# Substitutions at an antibody interface with a DUF2922 protein

The target was a DUF2922 domain-containing protein from Natranaerobiales.

Target sequence: MVREYLQMIFKNANDGNFTLTIYDPREDITEEEVDGVMDEILASGVFVTPGGELKSKAAARIVTREVNTVVEY

Starting antibody Fv, numbered sequentially along each chain: VH: QITLKESGPTLVKPTQTLTLTCTFSGFSLSTSGVDASWIRQPPGKALEWLASISYRGNKYNNPSLKSRLTVTKDTSKNQVVLTMTNMDPVDTATYYCARSLMLSLLSVAFDVWGQGTLVTVSS VL: DIQMTQSPSSLSTSVGDRVTITCRASQGIFKNLAWYQQKPGKAPKLLIYAASSLQSGVASRFSGSGSGTDFTFTISSLQPEDVATYFCQQDLEASITFGQGTKLEIK

Computed backbone of the complex, before any changes:
Amino acid sequence: MVREYLQMIFKNANDGNFTLTIYDPREDITEEEVDGVMDEILASGVFVTPGGELKSKAAARIVTREVNTVVEY
Amino acid sequence: QITLKESGPTLVKPTQTLTLTCTFSGFSLSTSGVDASWIRQPPGKALEWLASISYRGNKYNNPSLKSRLTVTKDTSKNQVVLTMTNMDPVDTATYYCARSLMLSLLSVAFDVWGQGTLVTVSS
Amino acid sequence: DIQMTQSPSSLSTSVGDRVTITCRASQGIFKNLAWYQQKPGKAPKLLIYAASSLQSGVASRFSGSGSGTDFTFTISSLQPEDVATYFCQQDLEASITFGQGTKLEIK
């Protein structure tokens, strides 16, 4: 079983992380597309966290998780 | 032309298990970025998302129903199957299958729907 | 769980009138919102995705706007064929919920 998701990671006013997750993203997503979306999210001001409003982009990651079952009882 | 068709029983008794099949024509269920979903609508009520299965085979269930729902995909038959256990009269609804696309990075919407099948749960 | 609340629950207007329907999310969902039209006995039809993007083949009199928690769906000039129930839908982080619907009728 393989799971893949895109994490868009932001810093809030207290320098803590806030992450938005896209599950099973398209295989053809680009850095430009992701960066542009993250800019829109910052400009919108829609997300307010316990550590304040989002202030900057921290990272965007494709995370792949694979589970291979060796034995099942 | 892309079409989706639900098939299965239209009458189920309380406590029985419902199994519905959605057959896809005009595109492949292994297509990247395409998910198959089940959505129901009780008569005169709002739509309720039940479950989805991604092109990779990853399953997503409505948390309020997740113990009752199983969704599987057979790409060789171009079919998605919903199994829902312990049916009750409140589960009487029209059951739709739908295709969802990532229409933008931000949005997943159901762009193609089956005609739906009414499932009545009564003694 | 993100609740979607539509307003009004029903609406009766005249052909040619401007129609406005609102949808409010219980928490911020950015632009992760779609609008559907459902005619009696038919499956829903996608009209608007990503809050404001018009789906291919949909008439230009339909539009959507909003971001965050408050979203608006507009029919610029109501036509007889627009009699239907309209639903909003959010899809933030693989969570999918629909509004309760707005029934639109002609006076």
């Amino acid at each position: 079983m393989v799971r893949e998701y895109l994490q868009m990671i932001f810093k809030n006013a207290n320098d803590g992380n806030f992450t938005l997750t896209i599950y099973d993203p398209r295989e053809d997503i680009t850095e430009e597309e992701v960066d542009g979306v993250m800019d829109e999210i910052l400009a919108s001001g829609v997300f307010v966290t316990p550590g304040g409003e989002l202030k900057s982009k921290a990272a965007a990651r494709i995370v792949t998780r694979e589970v291979n079952t060796v034995v099942e009882y | 032309q892309i079409t989706l068709k639900e098939s299965g029983p239209t009458l189920v008794k309380p406590t029985q298990t419902l199994t519905l099949t959605c057959t896809f024509s005009g595109f492949s269920l292994s297509t990247s970025g395409v998910d198959a979903s089940w959505i129901r609508q009780p008569p005169g009520k709002a739509l309720e998302w039940l479950a989805s299965i991604s092109y990779r085979g990853n399953k997503y269930n409505n948390p309020s129903l997740k113990s009752r729902l199983t969704v599987t995909k057979d790409t060789s038959k171009n079919q998605v199957v919903l199994t829902m256990t312990n049916m009750d009269p409140v589960d009487t609804a029209t059951y739709y299958c739908a295709r969802s696309l990532m229409l933008s990075l931000l949005s997943v919407a159901f762009d193609v729907w089956g005609q739906g099948t009414l499932v009545t749960v009564s003694s | 769980d993100i609740q979607m609340t539509q307003s009004p629950s029903s609406l009766s207007t005249s052909v040619g009138d401007r129609v406005t329907i609102t949808c409010r999310a219980s928490q911020g969902i950015f632009k992760n919102l779609a609008w559907y039209q459902q005619k009696p006995g038919k499956a829903p039809k996608l009209l608007i995705y990503a809050a404001s993007s018009l789906q291919s083949g949909v008439a230009s009199r339909f539009s959507g706007s909003g971001s965050g928690t408050d979203f608006t769906f507009t029919i610029s000039s109501l036509q007889p064929e627009d009699v239907a129930t309209y639903f909003c839908q959010q899809d933030l982080e693989a969570s999918i919920t629909f509004g309760q619907g707005t029934k639109l009728e002609i006076k």

All structures and binding outcomes were predicted computationally, not measured.

## CDR-H1, CDR-H2 and CDR-L1

The first trial paired heavy-chain Ser54Ala with light-chain Lys31Thr. Ser54 had hydrogen-bonded to target Asp24, and Lys31 had formed a salt bridge with target Glu40. The pair made predicted binding weaker, so the starting design remained the current lead. No reliable pose emerged, but either lost polar interaction could have mattered.

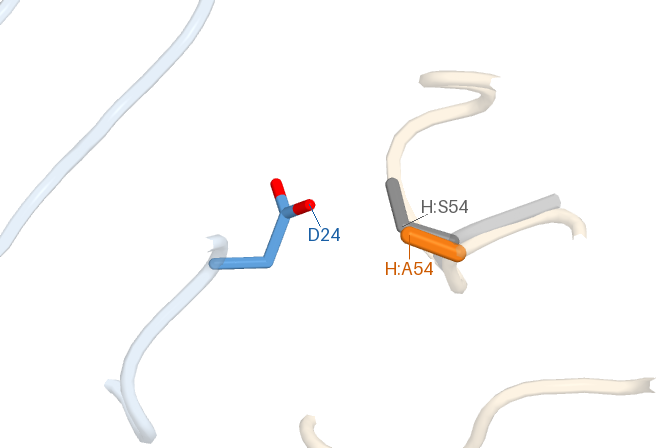
Heavy-chain Ser54Ala beside target Asp24, with the old side chain gray, the new orange and the target blue. Here and below, any dashes link polar atoms that lie close in one sampled model; the text follows the consensus of the predictions, so the two can differ.

Heavy-chain Ser32Asp/Val34Met replaced a serine that grazed target Glu27 and a valine without steady contact. Relative to the current lead, the modelled interaction was neither stronger nor weaker. Asp32 contacted target Arg26 and hydrogen-bonded to the Glu27 backbone, gains perhaps offset by repulsion from Glu27 and Asp28.

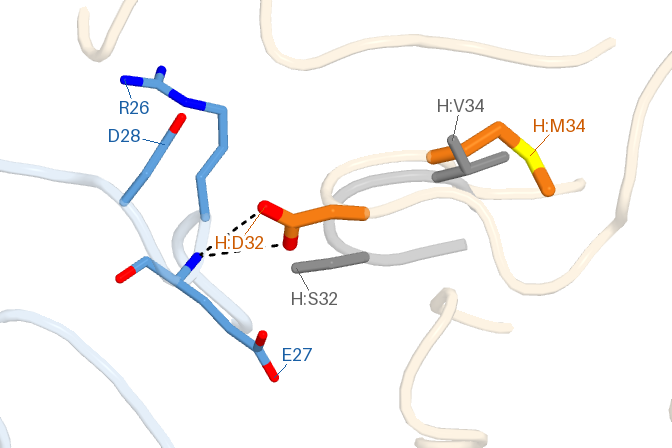
Heavy-chain Ser32Asp/Val34Met with target Arg26, Glu27 and Asp28.

Heavy-chain Tyr60Arg, replacing a ring that lay against target Tyr23 and hydrogen-bonded to Asp24, came with light-chain Lys31Tyr. Introduced together, they impaired predicted binding. Arg60 made no lasting contact, and Tyr31 offered target Glu40 only a hydrogen bond. Light-chain contacts with target Thr21 and Tyr23 also vanished, leaving several possible causes.

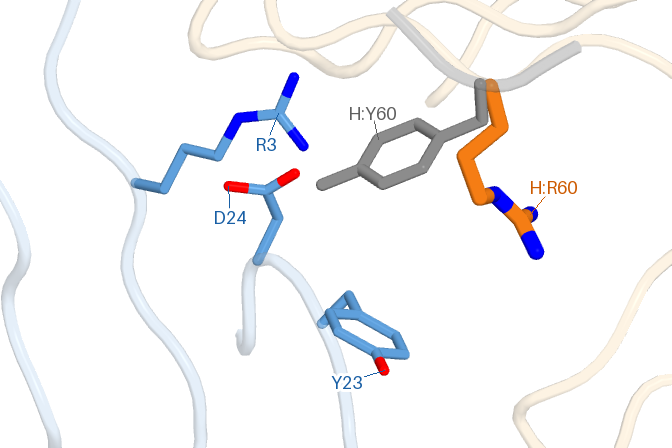
Heavy-chain Tyr60Arg with target Arg3, Tyr23 and Asp24.

## CDR-H3 and the surrounding loops

Heavy-chain Ser104Tyr/Leu106Phe enlarged a serine that brushed target Arg26 and a leucine resting on target Val37. This variant was predicted to be better able to bind and became the current lead. Tyr104 contacted target Val37 and hydrogen-bonded to Glu40, while Phe106 reached target Met8, Ile22, Val37 and Ile41. Fuller coverage of this hydrophobic surface probably helped.

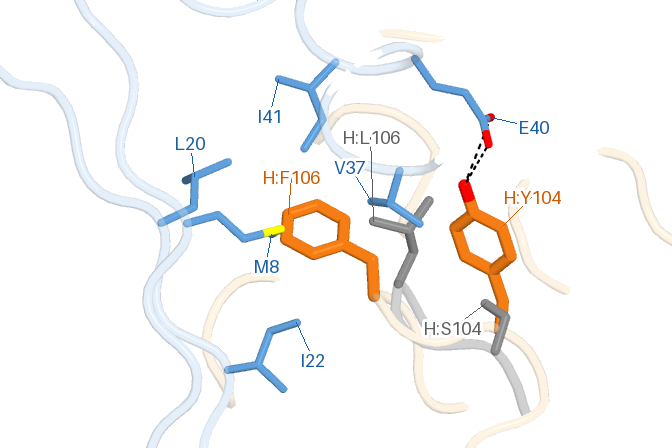
Heavy-chain Ser104Tyr/Leu106Phe with target Met8, Ile22, Val37, Glu40 and Ile41.

Heavy-chain Tyr104Ser and light-chain Lys31Tyr each altered a partner of target Glu40. Together they were predicted to reduce affinity. Ser104 lost steady contact, Tyr31 only skimmed the target, and heavy-chain Phe106 left target Val37 and Ile41, suggesting a looser hold on the helix.

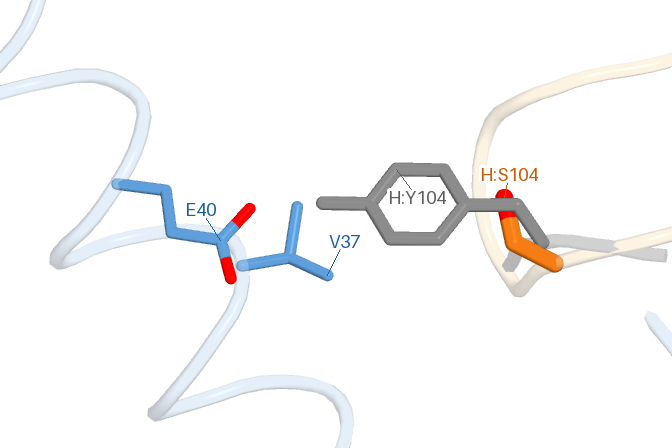
Heavy-chain Tyr104Ser with target Val37 and Glu40.

Heavy-chain Ser54Asn/Asn58Asp/Tyr104Phe accompanied light-chain Lys31Arg. Ser54 and Asn58 had hydrogen-bonded to target Asp24, and the others had engaged Glu40. With these in place, computed binding was far weaker, and the pose was uncertain. Asp58 may have repelled target Asp24, but its effect was not isolated.

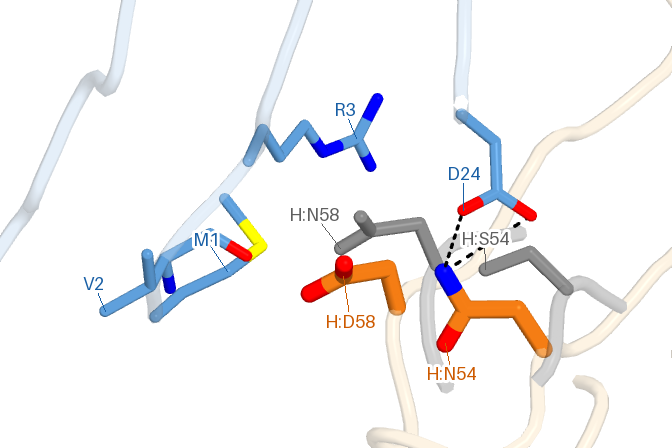
Heavy-chain Ser54Asn/Asn58Asp with target Val2, Arg3 and Asp24.

Heavy-chain Ser32Gly/Gly33Asp/Ser54Asp/Leu105Phe changed small residues beside target Glu27, Arg26 and Asp24, plus a leucine against target Ile29, Glu33, Val34 and Val37. The set made predicted binding far weaker. Without a dependable pose, charge repulsion at the acidic loop and crowding by Phe105 remained conjectures.

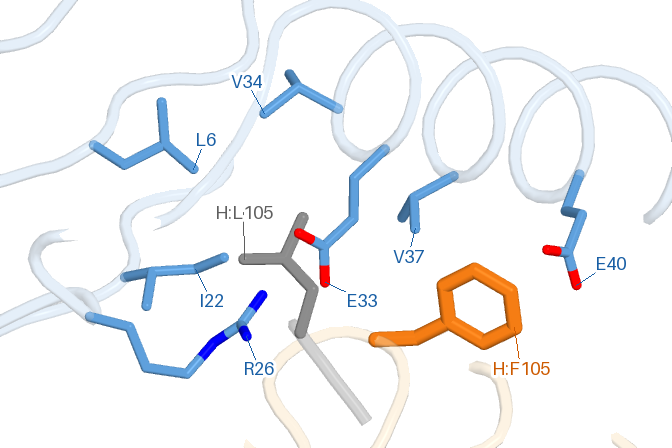
Heavy-chain Leu105Phe, overlaid on the earlier design's pose, with target Leu6, Glu33, Val34 and Val37.

Heavy-chain Met102Phe/Tyr104Ser replaced a methionine against target Pro25 and Arg26, and the tyrosine bonded to target Glu40. Relative to the current lead, the modelled interaction was about as strong. Phe102 met target Ile22 and Arg26, while Ser104 made little contact. Either the tyrosine was dispensable or Phe102 compensated.

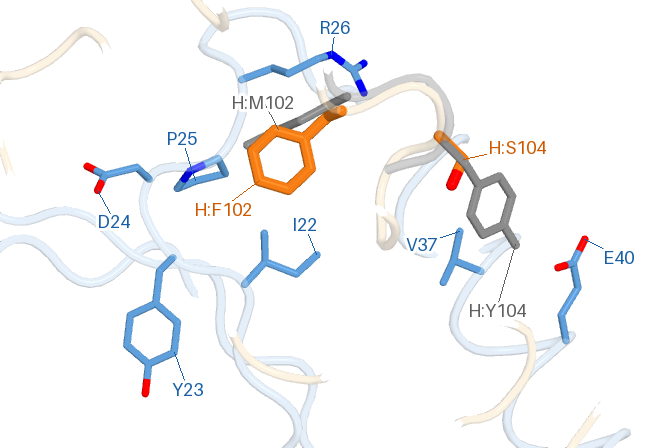
Heavy-chain Met102Phe/Tyr104Ser with target Ile22, Pro25, Arg26 and Glu40.

## CDR-L3 and the heavy-chain loops

Heavy-chain Ser32Arg and light-chain Glu93Tyr replaced a serine now hydrogen-bonded to target Glu27 and a glutamate against target Leu20. When introduced, they impaired predicted binding. Although Arg32 formed a salt bridge with target Glu27, Tyr93 scarcely reached the target and heavy-chain Phe106 lost target Ile41. The lost packing may have outweighed the new charge pair.

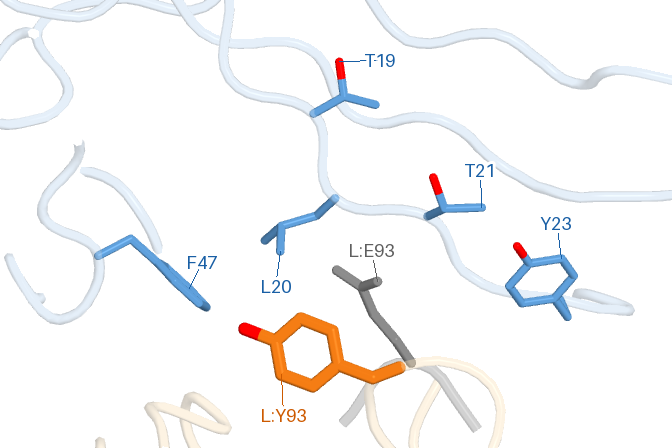
Light-chain Glu93Tyr with target Leu20, Thr21 and Phe47.

Heavy-chain Lys59Glu/Met102Gln/Leu103Phe came with light-chain Ala94Ile. Met102 had contacted target Pro25 and Arg26, and Ala94 target Tyr23; the others had touched little or nothing. The variant was expected to be better able to bind and became the current lead. Gln102 kept methionine's packing and added hydrogen bonds to the target backbone at Asp24 and Arg26, while heavy-chain Tyr55 and Arg56 settled against target Asp24. The amide plausibly suited this loop, though no substitution was tested alone.

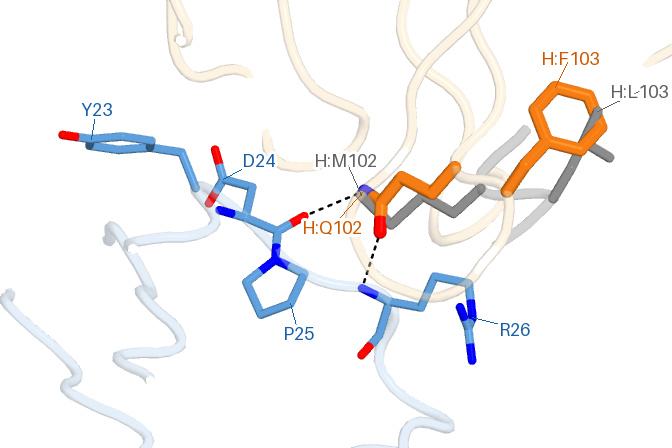
Heavy-chain Met102Gln/Leu103Phe with target Asp24, Pro25 and Arg26.

Heavy-chain Ser32Glu/Tyr60Gly removed a serine bonded to the target Glu27 backbone and a tyrosine engaging target Arg3, Tyr23 and Asp24. The pair was predicted to reduce affinity greatly. Glu32 put negative charge beside target Glu27, Gly60 made no steady contact, and heavy-chain Arg56 lost its salt bridge to target Asp24. Repulsion and lost contacts probably combined.

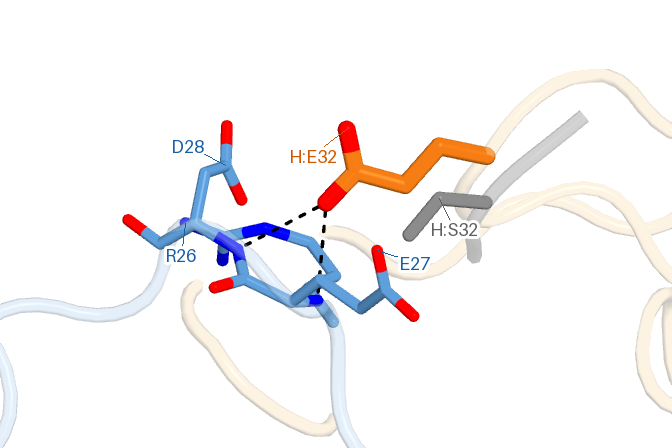
Heavy-chain Ser32Glu with target Arg26, Glu27 and Asp28.

Heavy-chain Tyr104Ser and light-chain Ile94Ala shortened side chains lying on target Val37 and Glu40, and on Tyr23, respectively. With both in place, computed binding was about the same as for the current lead. Ala94 still touched target Tyr23, and heavy-chain Phe106 gained target Leu20, possibly balancing the lost tyrosine.

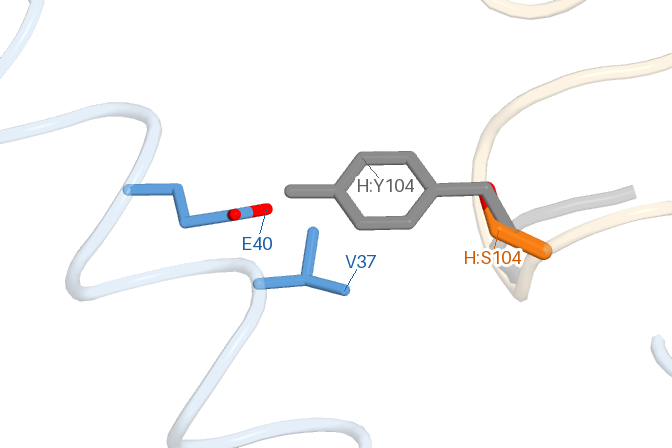
Heavy-chain Tyr104Ser with target Val37 and Glu40.

Heavy-chain Tyr104Ser was next paired with light-chain Ile94Gly, altering the same contacts. This made predicted binding stronger, and the variant became the current lead. Gly94 had no steady contact, but light-chain Glu93 gained packing against target Leu20 and a hydrogen bond to the Thr21 backbone. Only glycine versus alanine distinguished this trial from the previous one, suggesting that a smaller, more flexible residue let its neighbor settle against the strand.

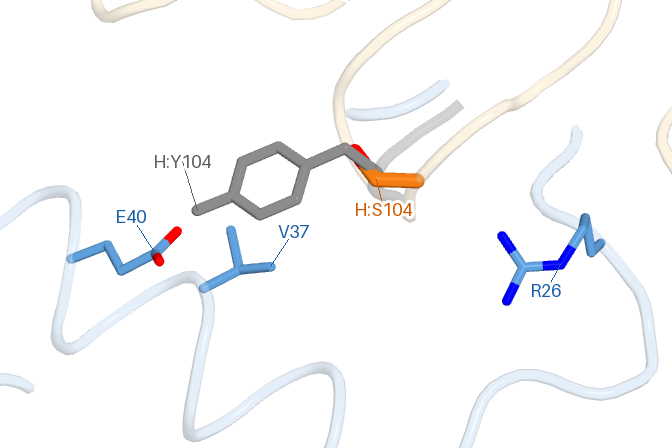
Heavy-chain Tyr104Ser with target Arg26, Val37 and Glu40.

## The target's acidic loop and hydrophobic surface

Heavy-chain Arg56His/Tyr60Val replaced an arginine salt-bridged to target Glu4, Asp24 and Glu27, and the tyrosine engaging target Arg3, Tyr23 and Asp24. Relative to the current lead, the modelled interaction was far weaker. His56 only hydrogen-bonded to target Glu27, and Val60 hardly reached the target. A mostly neutral histidine probably matched this acidic cluster poorly.

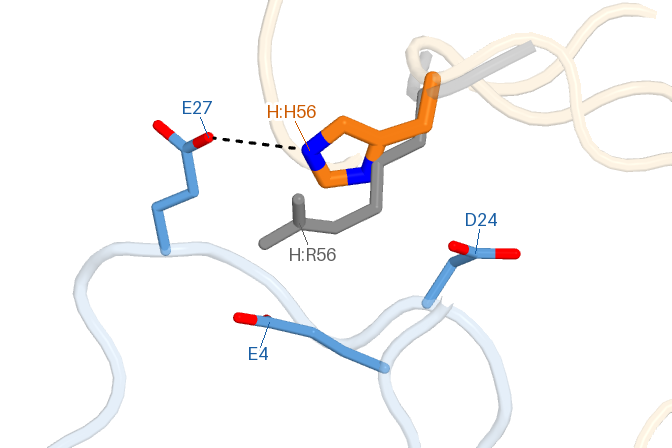
Heavy-chain Arg56His with target Glu4, Asp24 and Glu27.

Light-chain Phe30Leu/Glu93Arg changed a ring spanning target Glu40, Ile41, Ser44, Val46 and Phe47, and the glutamate bonded to target Thr21. Their introduction severely impaired predicted binding. Leu30 no longer reached target Glu40 or Ser44, and Arg93 lacked the backbone hydrogen bond. Both losses may have contributed.

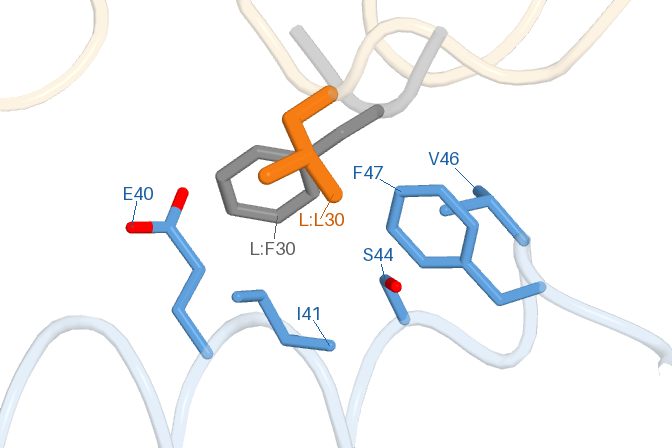
Light-chain Phe30Leu with target Glu40, Ile41, Ser44, Val46 and Phe47.

Heavy-chain Arg56Val/Phe106His removed the salt-bridging arginine and a ring against target Met8, Leu20, Ile22 and Ile41. The variant was expected to be less able to bind. Val56 merely touched target Asp24, and His106 only target Val37, consistent with lost charge pairing and a polar ring ill suited to hydrophobic surroundings.

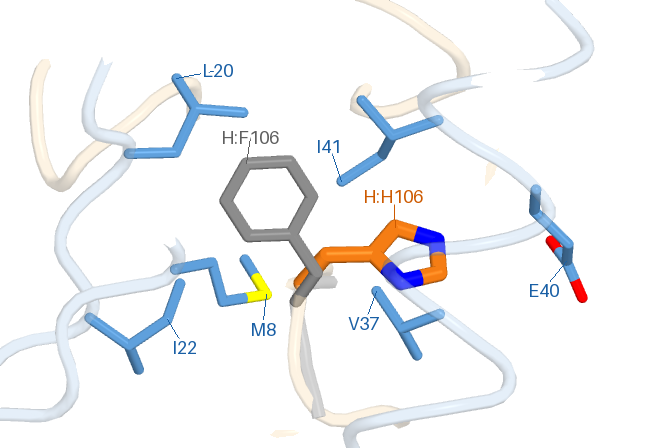
Heavy-chain Phe106His with target Met8, Leu20, Ile22, Val37 and Ile41.

Heavy-chain Gln102His and light-chain Glu93Leu each replaced a side chain hydrogen-bonded to the target backbone. Together they were predicted to reduce affinity sharply. His102 only grazed target Asp24, and Leu93 kept contact with target Leu20 but could not bond to Thr21. Packing alone apparently could not replace the backbone bonds.

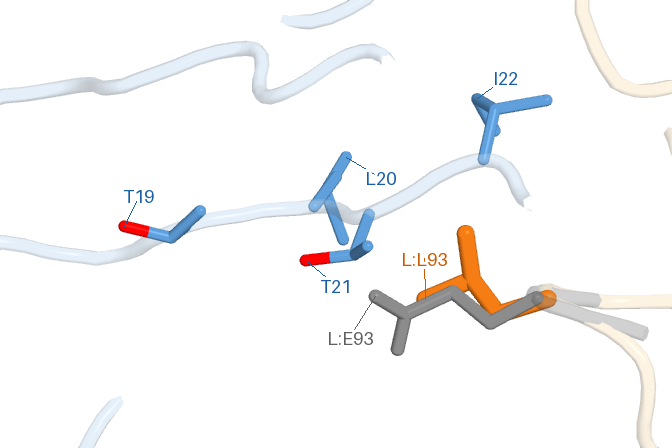
Light-chain Glu93Leu with target Leu20, Thr21 and Ile22.

Heavy-chain Tyr55Ala/Arg56Lys changed a tyrosine that lay along the loop, bonded to the target Pro25 backbone, and the adjacent salt-bridging arginine. With both in place, computed binding was weaker. Ala55 lost contact, while Lys56 bridged target Glu4 and Glu27 but not Asp24. Heavy-chain Ser32 and Asn58 also lost hydrogen bonds, suggesting that retained charge alone did not preserve the network.

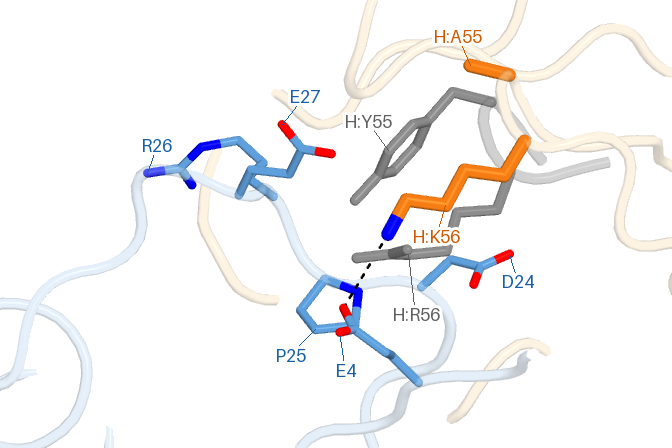
Heavy-chain Tyr55Ala/Arg56Lys with target Glu4, Asp24, Pro25 and Glu27.

## The whole interface

The best design carried heavy-chain Lys59Glu/Met102Gln/Leu103Phe/Leu106Phe and light-chain Ala94Gly. Its predicted binding was far better than the starting design's, with moderate confidence in the modelled interface.

Final sequence: VH: QITLKESGPTLVKPTQTLTLTCTFSGFSLSTSGVDASWIRQPPGKALEWLASISYRGNEYNNPSLKSRLTVTKDTSKNQVVLTMTNMDPVDTATYYCARSLQFSLFSVAFDVWGQGTLVTVSS VL: DIQMTQSPSSLSTSVGDRVTITCRASQGIFKNLAWYQQKPGKAPKLLIYAASSLQSGVASRFSGSGSGTDFTFTISSLQPEDVATYFCQQDLEGSITFGQGTKLEIK

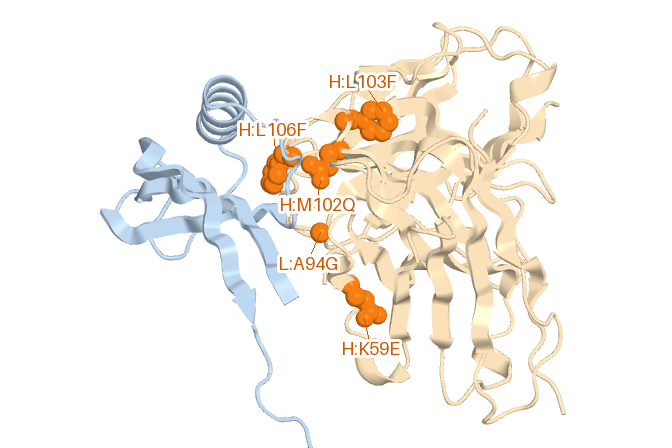
The final complex, with the target pale blue, the binder pale orange and side chains differing from the start as orange spheres.

Although substitutions were always tested in groups, the predictions favored a polar network around target Asp24 to Glu27. On the heavy chain, this meant arginine at 56, tyrosines at 55 and 60, neutral hydrogen-bonding Ser54 and Asn58, and glutamine at 102 to reach the backbone. The target's hydrophobic surface suited heavy-chain Leu105 and Phe106 and light-chain Phe30, whereas heavy-chain position 104 needed no ring. On the light chain, the predictions also favored Lys31 opposite target Glu40, Glu93 at the target Thr21 backbone, and glycine at 94. They disfavored combinations that added acidic residues at heavy-chain 54 or 58, removed the favored aromatic rings, or gave up the salt bridges and backbone hydrogen bonds.